# Editing a minibinder against a Streptomyces HEAT repeat protein

The target is a HEAT repeat-containing protein from Streptomyces, or possibly one domain of it.

Target sequence: MGIKPSVQLARMQTFAWDRNWDITGATREDESPTRFSWVTIGGGTGIVYLEDPYIGVNYAVITGDSVDPVAEDIRSALDCWTFEEAVSQATGSPDRDAKIRGIYIGALSASAAERDRLVSTFQRLAGDSDADIRHALLVGIGYVGPDVRLRHIAEGLCDNDPDDEVRRDAELLLEGLGRLEQ

Starting binder sequence: SILERFQAIFKALRKAKNASPNDPEKQEELRKTYLSVAKILSKYVSSDEDLEFYAMGYFIFPQ

The two are predicted to dock like this:
């Protein structure tokens, strides 16, 4: 789930402290991405917070049991992106950098119920005239992970995109997705 | 391990926090201590969590 710049590691730590989450890991300050991880007090739900310099977005990954209640707790207490905000930015912004951030945030923020809309949005963006947007789309698919419909988008770009770097990026993505699916 | 030693400190801080729920001065002291210890942890420990599963885009594409 995408997290807005007003929330940073210190506020995330205070949130975790207030909920008695157990710290399970951290990244050294000289390594990337910046990362802190916790489990809920019963140990059933894992939370990983990242400050990712590659995409310039902060986000949390929630795994295990009770994912939806923990995600809702975070959303209600912290300044988070919504999927709707991300789609609006990815499809409607006149600014290339804002469109690219919307793609990344959309990939990170779409719930299971929003996955079909994510795929439809990415299908449209695969036809964008700007190769930088099509490249960002491939990066965003990498942040969603394995999905057969998103993989088909990458395959289409790999085979048919007029830009050599987009085809190369699609090939790299498909190799990476293949490793995770196996 | 260094991580396990820090985890023991965090658990002790949580225990003290939960033992003093109506002492706002103690609660603030413990919160500040927690944040300081968490900052120190990030100087010494790398997580061995499998980030590739959660952040594949970071690891697939050249930086």
């Amino acid at each position: 789930m995408g997290i807005k710049p007003s929330v940073q590691l210190a506020r995330m730590q205070t949130f975790a402290w207030d909920r008695n989450w157990d710290i399970t890991g951290a990244t050294r300050e000289d390594e990337s991405p910046t990362r802190f991880s916790w489990v809920t007090i019963g140990g059933g739900t894992g939370i990983v917070y990242l400050e990712d310099p590659y995409i310039g977005v902060n986000y949390a990954v929630i795994t295990g049991d009770s994912v939806d209640p923990v995600a809702e707790d975070i959303r209600s207490a912290l300044d988070c992106w919504t999927f709707e905000e991300a789609v609006s930015q990815a499809t409607g912004s006149p600014d290339r950098d804002a469109k690219i951030r919307g793609i990344y945030i959309g990939a990170l923020s779409a719930s299971a119920a929003e996955r079909d809309r994510l795929v439809s949005t990415f299908q449209r963006l695969a036809g964008d005239s700007d190769a930088d947007i099509r490249h960002a789309l491939l990066v965003g698919i990498g942040y969603v992970g394995p999905d057969v419909r998103l993989r088909h988008i990458a395959e289409g770009l790999c085979d048919n995109d007029p830009d050599d770097e987009v085809r190369r990026d699609a090939e790299l993505l498909l190799e990476g997705l293949g490793r995770l699916e196996q | 391990s260094i991580l396990e030693r820090f985890q023991a400190i965090f658990k002790a801080l949580r225990k003290a926090k939960n033992a003093s729920p109506n002492d706002p001065e103690k609660q603030e002291e413990l919160r500040k201590t927690y944040l300081s210890v968490a900052k120190i942890l990030s100087k010494y420990v790398s997580s061995d969590e499998d980030l590739e599963f959660y952040a594949m885009g970071y690891f697939i594409f050249p930086q």

All structures and binding effects here are computational predictions, not experimental measurements.

## Trial 1

The binder's edits are Ser47 to Asp and Met56 to Pro. Ser47, in a loop, grazes target Thr27, while Met56, in helix 3, rests on target Leu180. Computed against the starting parent sequence, the pair is strongly positive for binding, and both edits carry forward.

Asp47 forms a salt bridge with target Arg35 and a hydrogen bond to the backbone of target Ala26. Pro56 keeps the Leu180 contact. Charge pairing and a stiffer backbone may both help, though their shares cannot be separated.

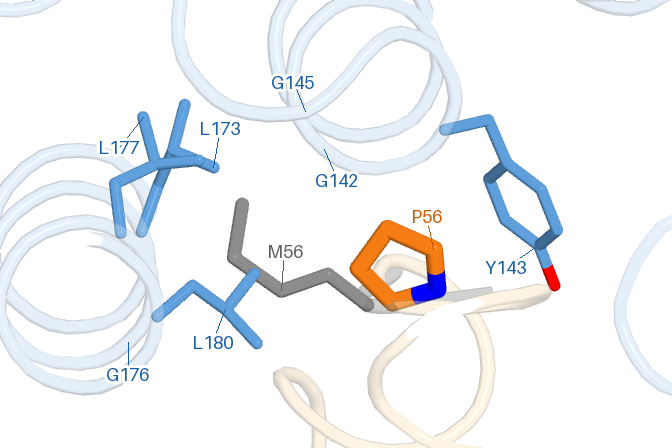
Met56 to Pro near target Leu177 and Leu180, with the old side chain gray, the new one orange and target residues blue. Here and below, any dashes link polar atoms that lie close in one sampled model; a bond that most other predictions lack is treated as absent in the text.

## Trial 2

Leu51 to Ile alters a loop residue lying against target Pro33 and Arg35. Tyr58 to Met replaces a helix 3 ring that touches target Ser32, Pro33, Asp52, Pro53 and Tyr54. Predicted association is heavily disfavored relative to the parent sequence.

Ile51 keeps its partners, but Met58 loses Ser32, and binder Gly57 loses its backbone hydrogen bond to target Gly142. A flexible chain may fill this site less well than a broad ring.

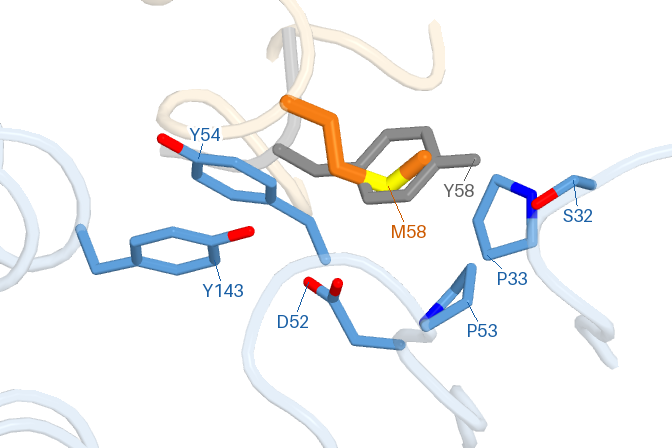
Tyr58 to Met among target Pro33, Pro53 and Tyr54.

## Trial 3

Helix 2 receives Tyr34 to Arg and Lys43 to His. Tyr34 nestles against target Gln13, Trp17 and Ile23 and hydrogen-bonds to the Gln13 backbone; Lys43 touches target Glu29. The modelled complex binds much less tightly than that of the parent sequence.

No reliable binding geometry emerges, so the new contacts are unknown. Placing a charge against a largely hydrophobic patch is one plausible cost.

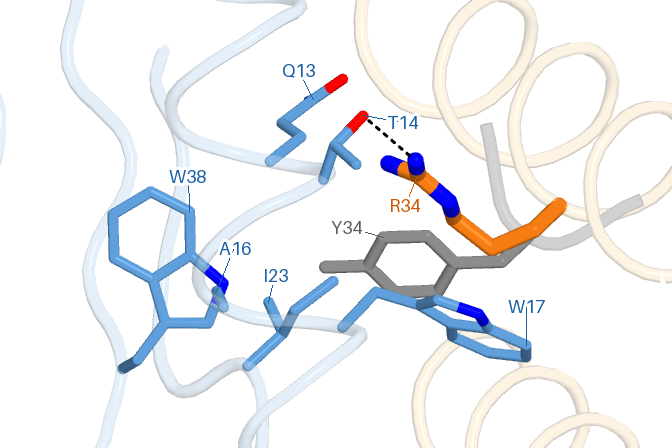
Tyr34 to Arg near target Gln13, Trp17 and Ile23.

## Trial 4

Tyr34 to Trp and Leu35 to Ile change helix 2 neighbors that both contact target Gln13. The variant is predicted to bind far less strongly than the parent sequence.

Trp34 still meets target Trp17 and Ile23 but loses Gln13, including the hydrogen bond, and Ile35 only skims the surface. Aromatic character alone may be insufficient without tyrosine's shape and hydroxyl.

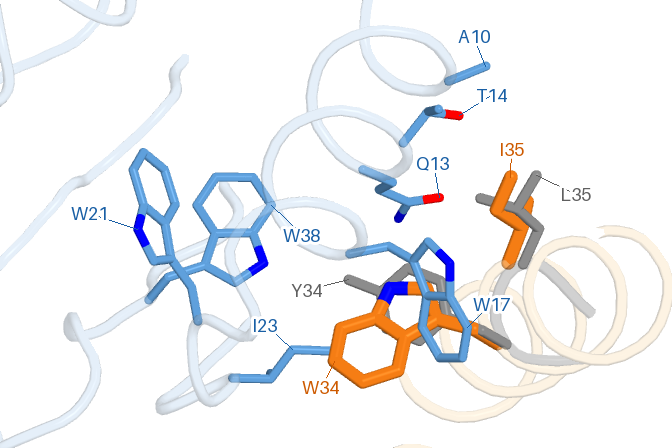
Tyr34 to Trp and Leu35 to Ile beside target Gln13, Trp17 and Ile23.

## Trial 5

Lys17 to Met replaces a helix 1 residue that lies along target Trp17 and hydrogen-bonds to its backbone and to target Asn20. Glu52 to Asp shortens a loop residue that pairs with target Arg179 and touches target Leu180. The computed reading is a probable large loss in affinity.

The binder's placement is too uncertain to read contacts. Methionine lacks lysine's hydrogen-bonding amine, and aspartate may fall short of Arg179.

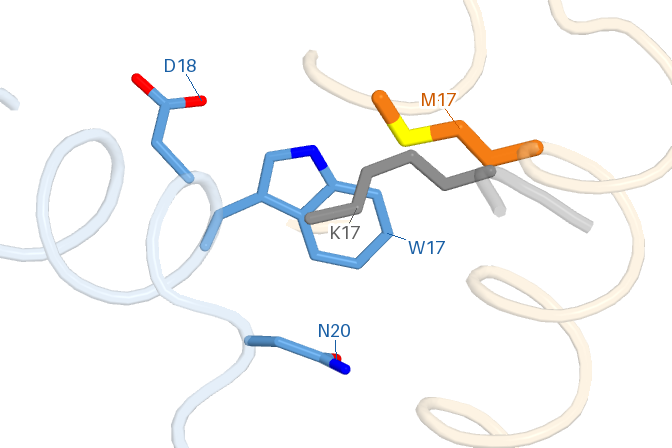
Lys17 to Met near target Trp17, Asp18 and Asn20.

## Trial 6

Pro56 to Thr changes the contact with target Leu180. Phe61 to Trp enlarges a ring near the binder's C-terminus, surrounded by target Tyr54, Leu138, Val139, Asp169 and Leu173. Predicted binding worsens sharply.

Both new residues keep the same partners, so contacts offer little explanation. Tryptophan may crowd the pocket, or proline's rigidity may be missed.

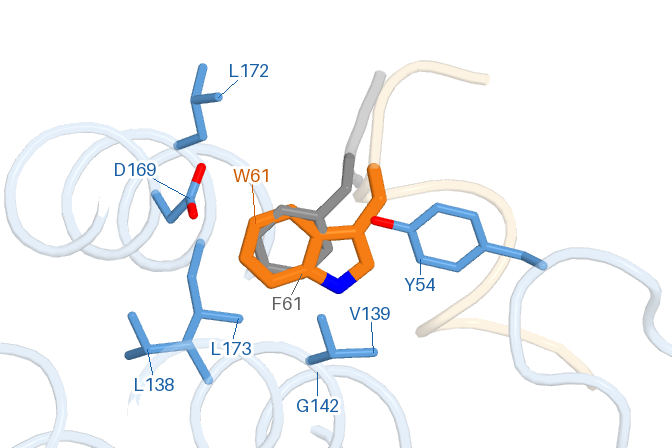
Phe61 to Trp among target Tyr54, Leu138, Val139 and Leu173.

## Trial 7

Lys11 to Arg edits a helix 1 residue that brushes target Asp22, and Glu52 to Arg reverses the charge paired with target Arg179. Computed against the parent sequence, the result is negative for binding.

Arg11 remains peripheral, while Arg52 forfeits the salt bridge and most contact with target Leu180. The lost charge pairing is the likelier cause.

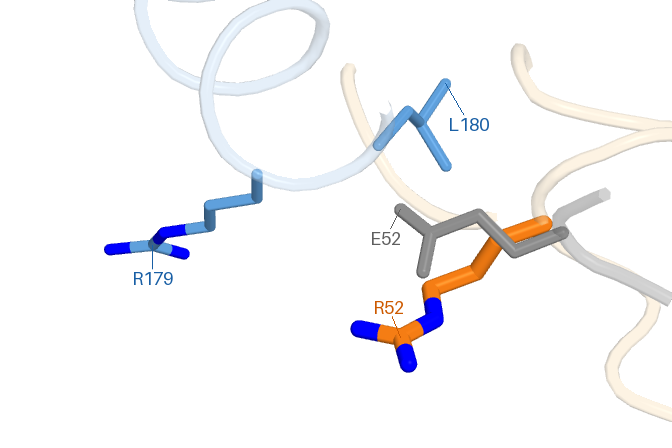
Glu52 to Arg beside target Arg179 and Leu180.

## Trial 8

Arg14 to Val replaces a helix 1 residue that forms a salt bridge with target Asp22 and a hydrogen bond to the backbone of target Asn20. Phe59 to Leu changes a helix 3 residue that grazes target Pro33. Modelled association is strongly disfavored relative to the parent sequence.

Val14 touches target Trp17 and Asn20 but makes neither polar bond, and Leu59 has no lasting contact. Hydrophobic contact seems a poor substitute for a positive charge beside Asp22.

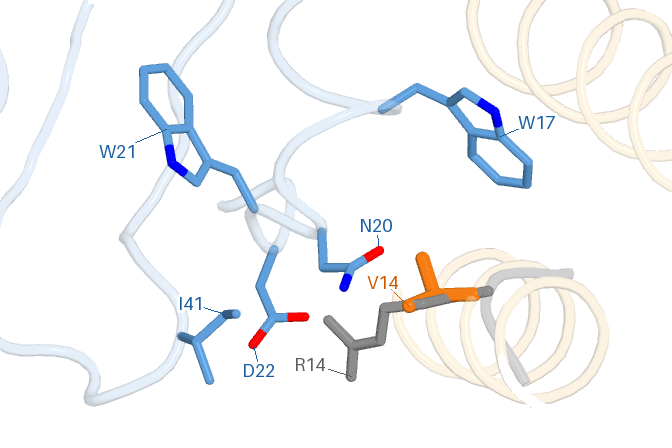
Arg14 to Val near target Trp17, Asn20 and Asp22.

## Trial 9

The edits are Ile60 to Gln and Gln63 to Met. Ile60, in helix 3, sits against target Leu173 and Gly176, and the terminal Gln63 touches target Tyr54. The complex is expected to bind much less tightly than that of the parent sequence.

The prediction settles on no dependable arrangement. A polar amide may be ill suited to the nonpolar surface that Ile60 covers.

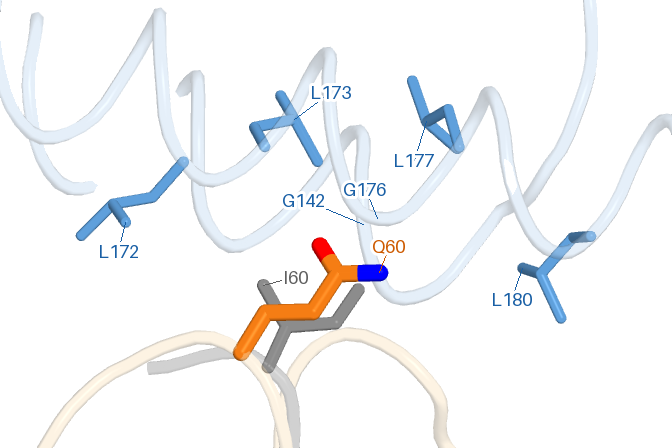
Ile60 to Gln near target Leu173 and Gly176.

## Trial 10

Pro56 to Phe and Pro62 to Gly remove prolines touching target Leu180 and Leu172, respectively. The variant is predicted to bind less strongly than the parent sequence.

Phe56 reaches further, adding target Gly142, Gly176 and Leu177, while Gly62 leaves Leu172. Extra contact does not guarantee a gain, perhaps because the backbone becomes looser without its prolines.

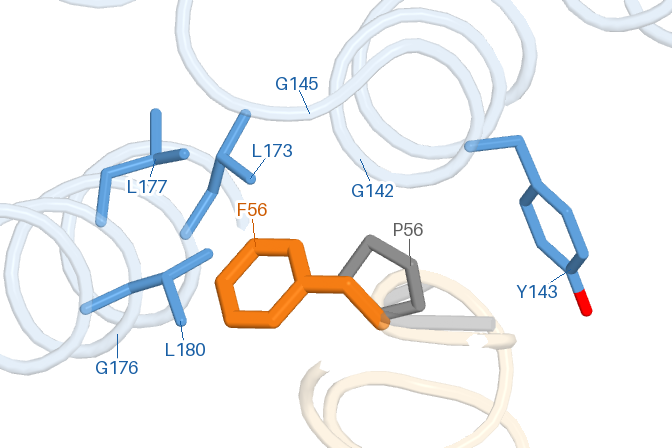
Pro56 to Phe among target Gly142, Gly176, Leu177 and Leu180.

## Trial 11

Arg14 to Lys changes the partner of target Asn20 and Asp22. Ser42 to Lys lengthens a helix 2 residue whose only contact is a backbone hydrogen bond with target Glu29. The computed reading is a probable gain in affinity, and this variant becomes the parent sequence.

Lys14 preserves arginine's interactions. Lys42 keeps the backbone bond, stretches across target Leu9, Glu29 and Phe36, and hydrogen-bonds to the backbone of target Thr27. These additions make Lys42 the likelier contributor, although it is not tested alone.

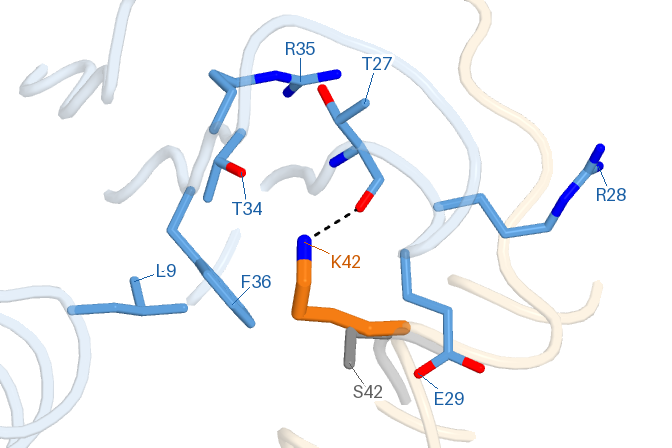
Ser42 to Lys among target Leu9, Thr27, Glu29 and Phe36.

## Trial 12

Leu3 to Thr shortens a helix 1 residue resting on target Thr24 and Gly25. Lys42 to His changes the side chain spanning target Leu9, Glu29 and Phe36. Predicted binding worsens greatly.

Thr3 loses contact, whereas His42 retains lysine's partners. The cost could come from losing the leucine's packing, from histidine's mostly neutral state beside Glu29, or both.

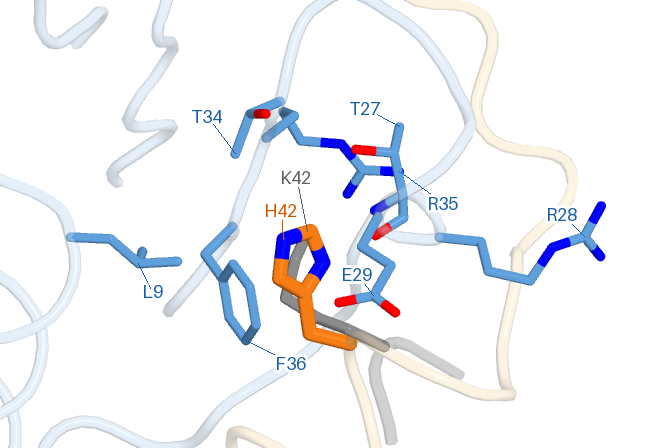
Lys42 to His near target Leu9, Glu29 and Phe36.

## Trial 13

Pro24 to Lys edits a helix 2 position away from the interface, and Ala55 to Ser edits a loop residue touching target Tyr59. Computed against the parent sequence, the result is flat for binding, and neither edit is kept.

Lys24 also stays clear of the target. Ser55 trades packing for a hydrogen bond to Tyr59, apparently an even exchange.

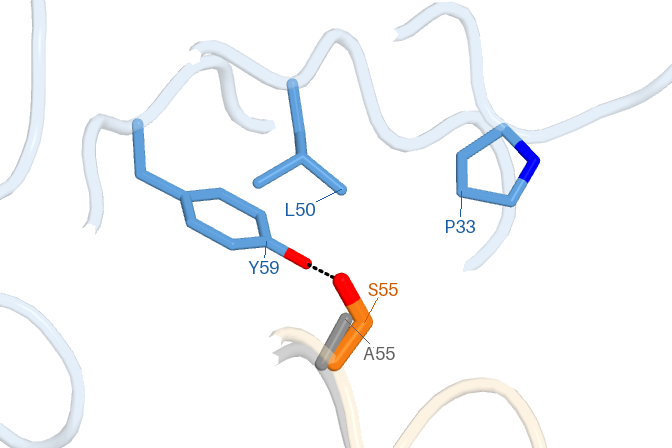
Ala55 to Ser beside target Tyr59.

## Trial 14

Lys42 to Glu reverses the charge beside target Glu29, and Leu51 to Ala trims the side chain lying on target Pro33 and Arg35. Predicted association is far less favorable than for the parent sequence.

Glu42 puts like charges close together and loses target Leu9 and Thr27, while Ala51 no longer reaches the target. Repulsion and lost packing probably both count.

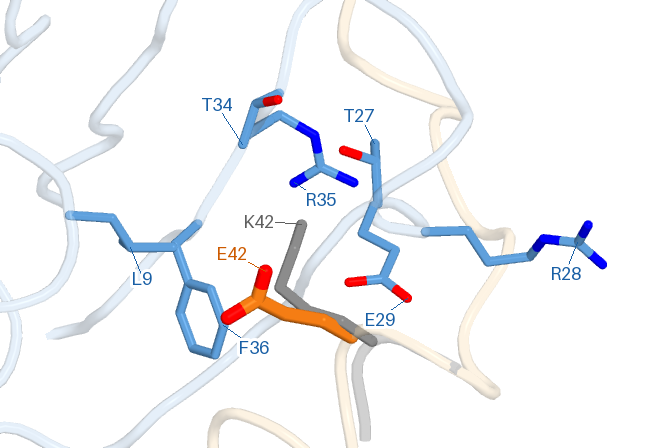
Lys42 to Glu near target Leu9, Thr27, Glu29 and Phe36.

## Trial 15

Lys11 to Glu, at a position without stable target contact, accompanies Ala55 to Ser, next to target Tyr59. The modelled complex binds about as tightly as that of the parent sequence, which is retained.

Ser55 again hydrogen-bonds to Tyr59. Glu11 approaches the like-charged target Asp22 at little apparent cost, perhaps because it sits at the interface's edge.

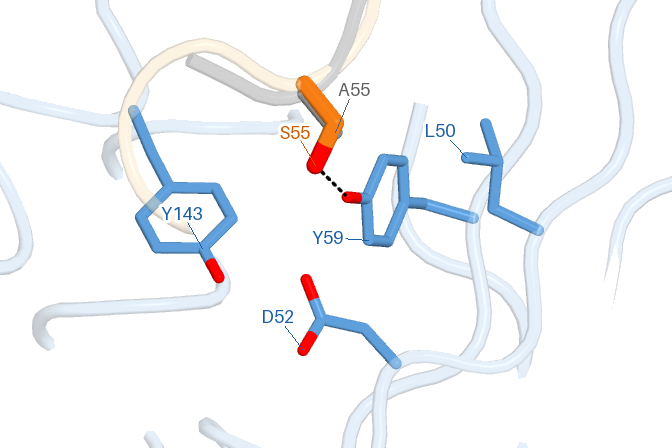
Ala55 to Ser near target Leu50 and Tyr59.

## Trial 16

Glu52 to Ala removes the partner of target Arg179, and Ala55 to Ser again changes the contact with target Tyr59. The variant is expected to bind less strongly than the parent sequence.

Ala52 has no salt bridge and only skims target Leu180, while Ser55 bonds to Tyr59. Since Ser55 appears harmless in trials 13 and 15, the loss points to position 52.

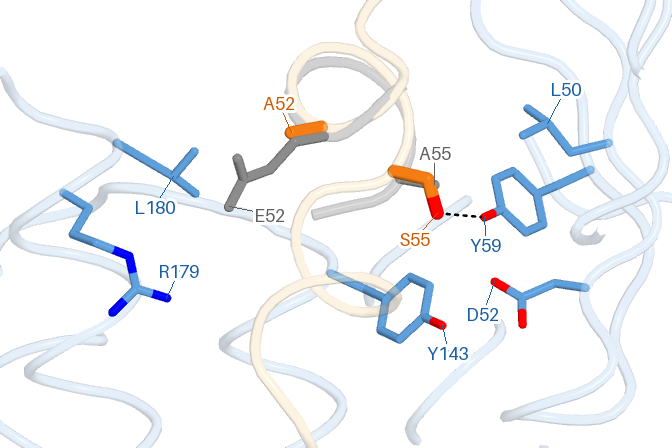
Glu52 to Ala and Ala55 to Ser near target Arg179, Leu180 and Tyr59.

## Trial 17

Phe59 to Tyr and Phe61 to Tyr each add a hydroxyl. Phe59 grazes target Pro33, while Phe61 occupies the pocket containing target Leu138, Val139 and Leu173. The computed reading is a probable loss in affinity.

Tyr59 stays marginal. Tyr61 gains a hydrogen bond to the backbone of target Asp169 but loses Leu138, and the bond may not repay the cost of burying a polar group.

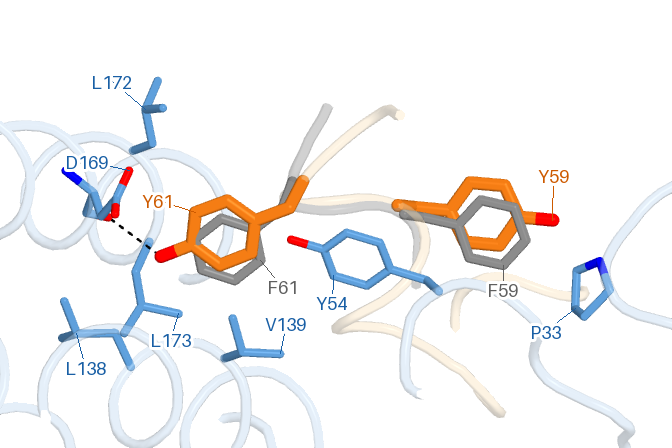
Phe59 to Tyr and Phe61 to Tyr near target Pro33, Leu138, Asp169 and Leu173.

## The final design

The best design comes from trial 11 and carries Arg14 to Lys, Ser42 to Lys, Ser47 to Asp and Met56 to Pro. Its modelled interface is confident, and its predicted binding is far better than the starting binder's.

Final sequence: SILERFQAIFKALKKAKNASPNDPEKQEELRKTYLSVAKILKKYVSDDEDLEFYAPGYFIFPQ

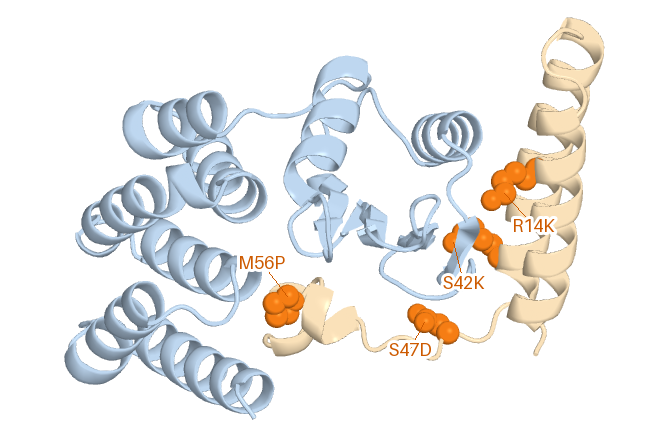
The final complex, with the target pale blue, the binder pale orange and side chains that differ from the start as orange spheres.

## What this target wants

The predictions favor complementary charges: binder Lys14 at target Asp22, Lys42 near target Glu29, Asp47 at target Arg35 and Glu52 at target Arg179. Around target Trp17, they favor binder Tyr34 and Lys17, which combine packing with hydrogen bonds.

They also favor leucines at binder positions 3 and 51, an aromatic Tyr58 by target Pro33, and compact, nonpolar Pro56, Ile60 and Phe61 against the target's leucine-rich helices. Binder positions 11, 24 and 55 appear more tolerant.

Because edits come in pairs, most single-position preferences remain inferences. Overall, the predictions argue against breaking salt bridges, placing an acid at position 42, trimming hydrophobic contacts, adding polarity at position 60, or making Phe61 larger or more polar.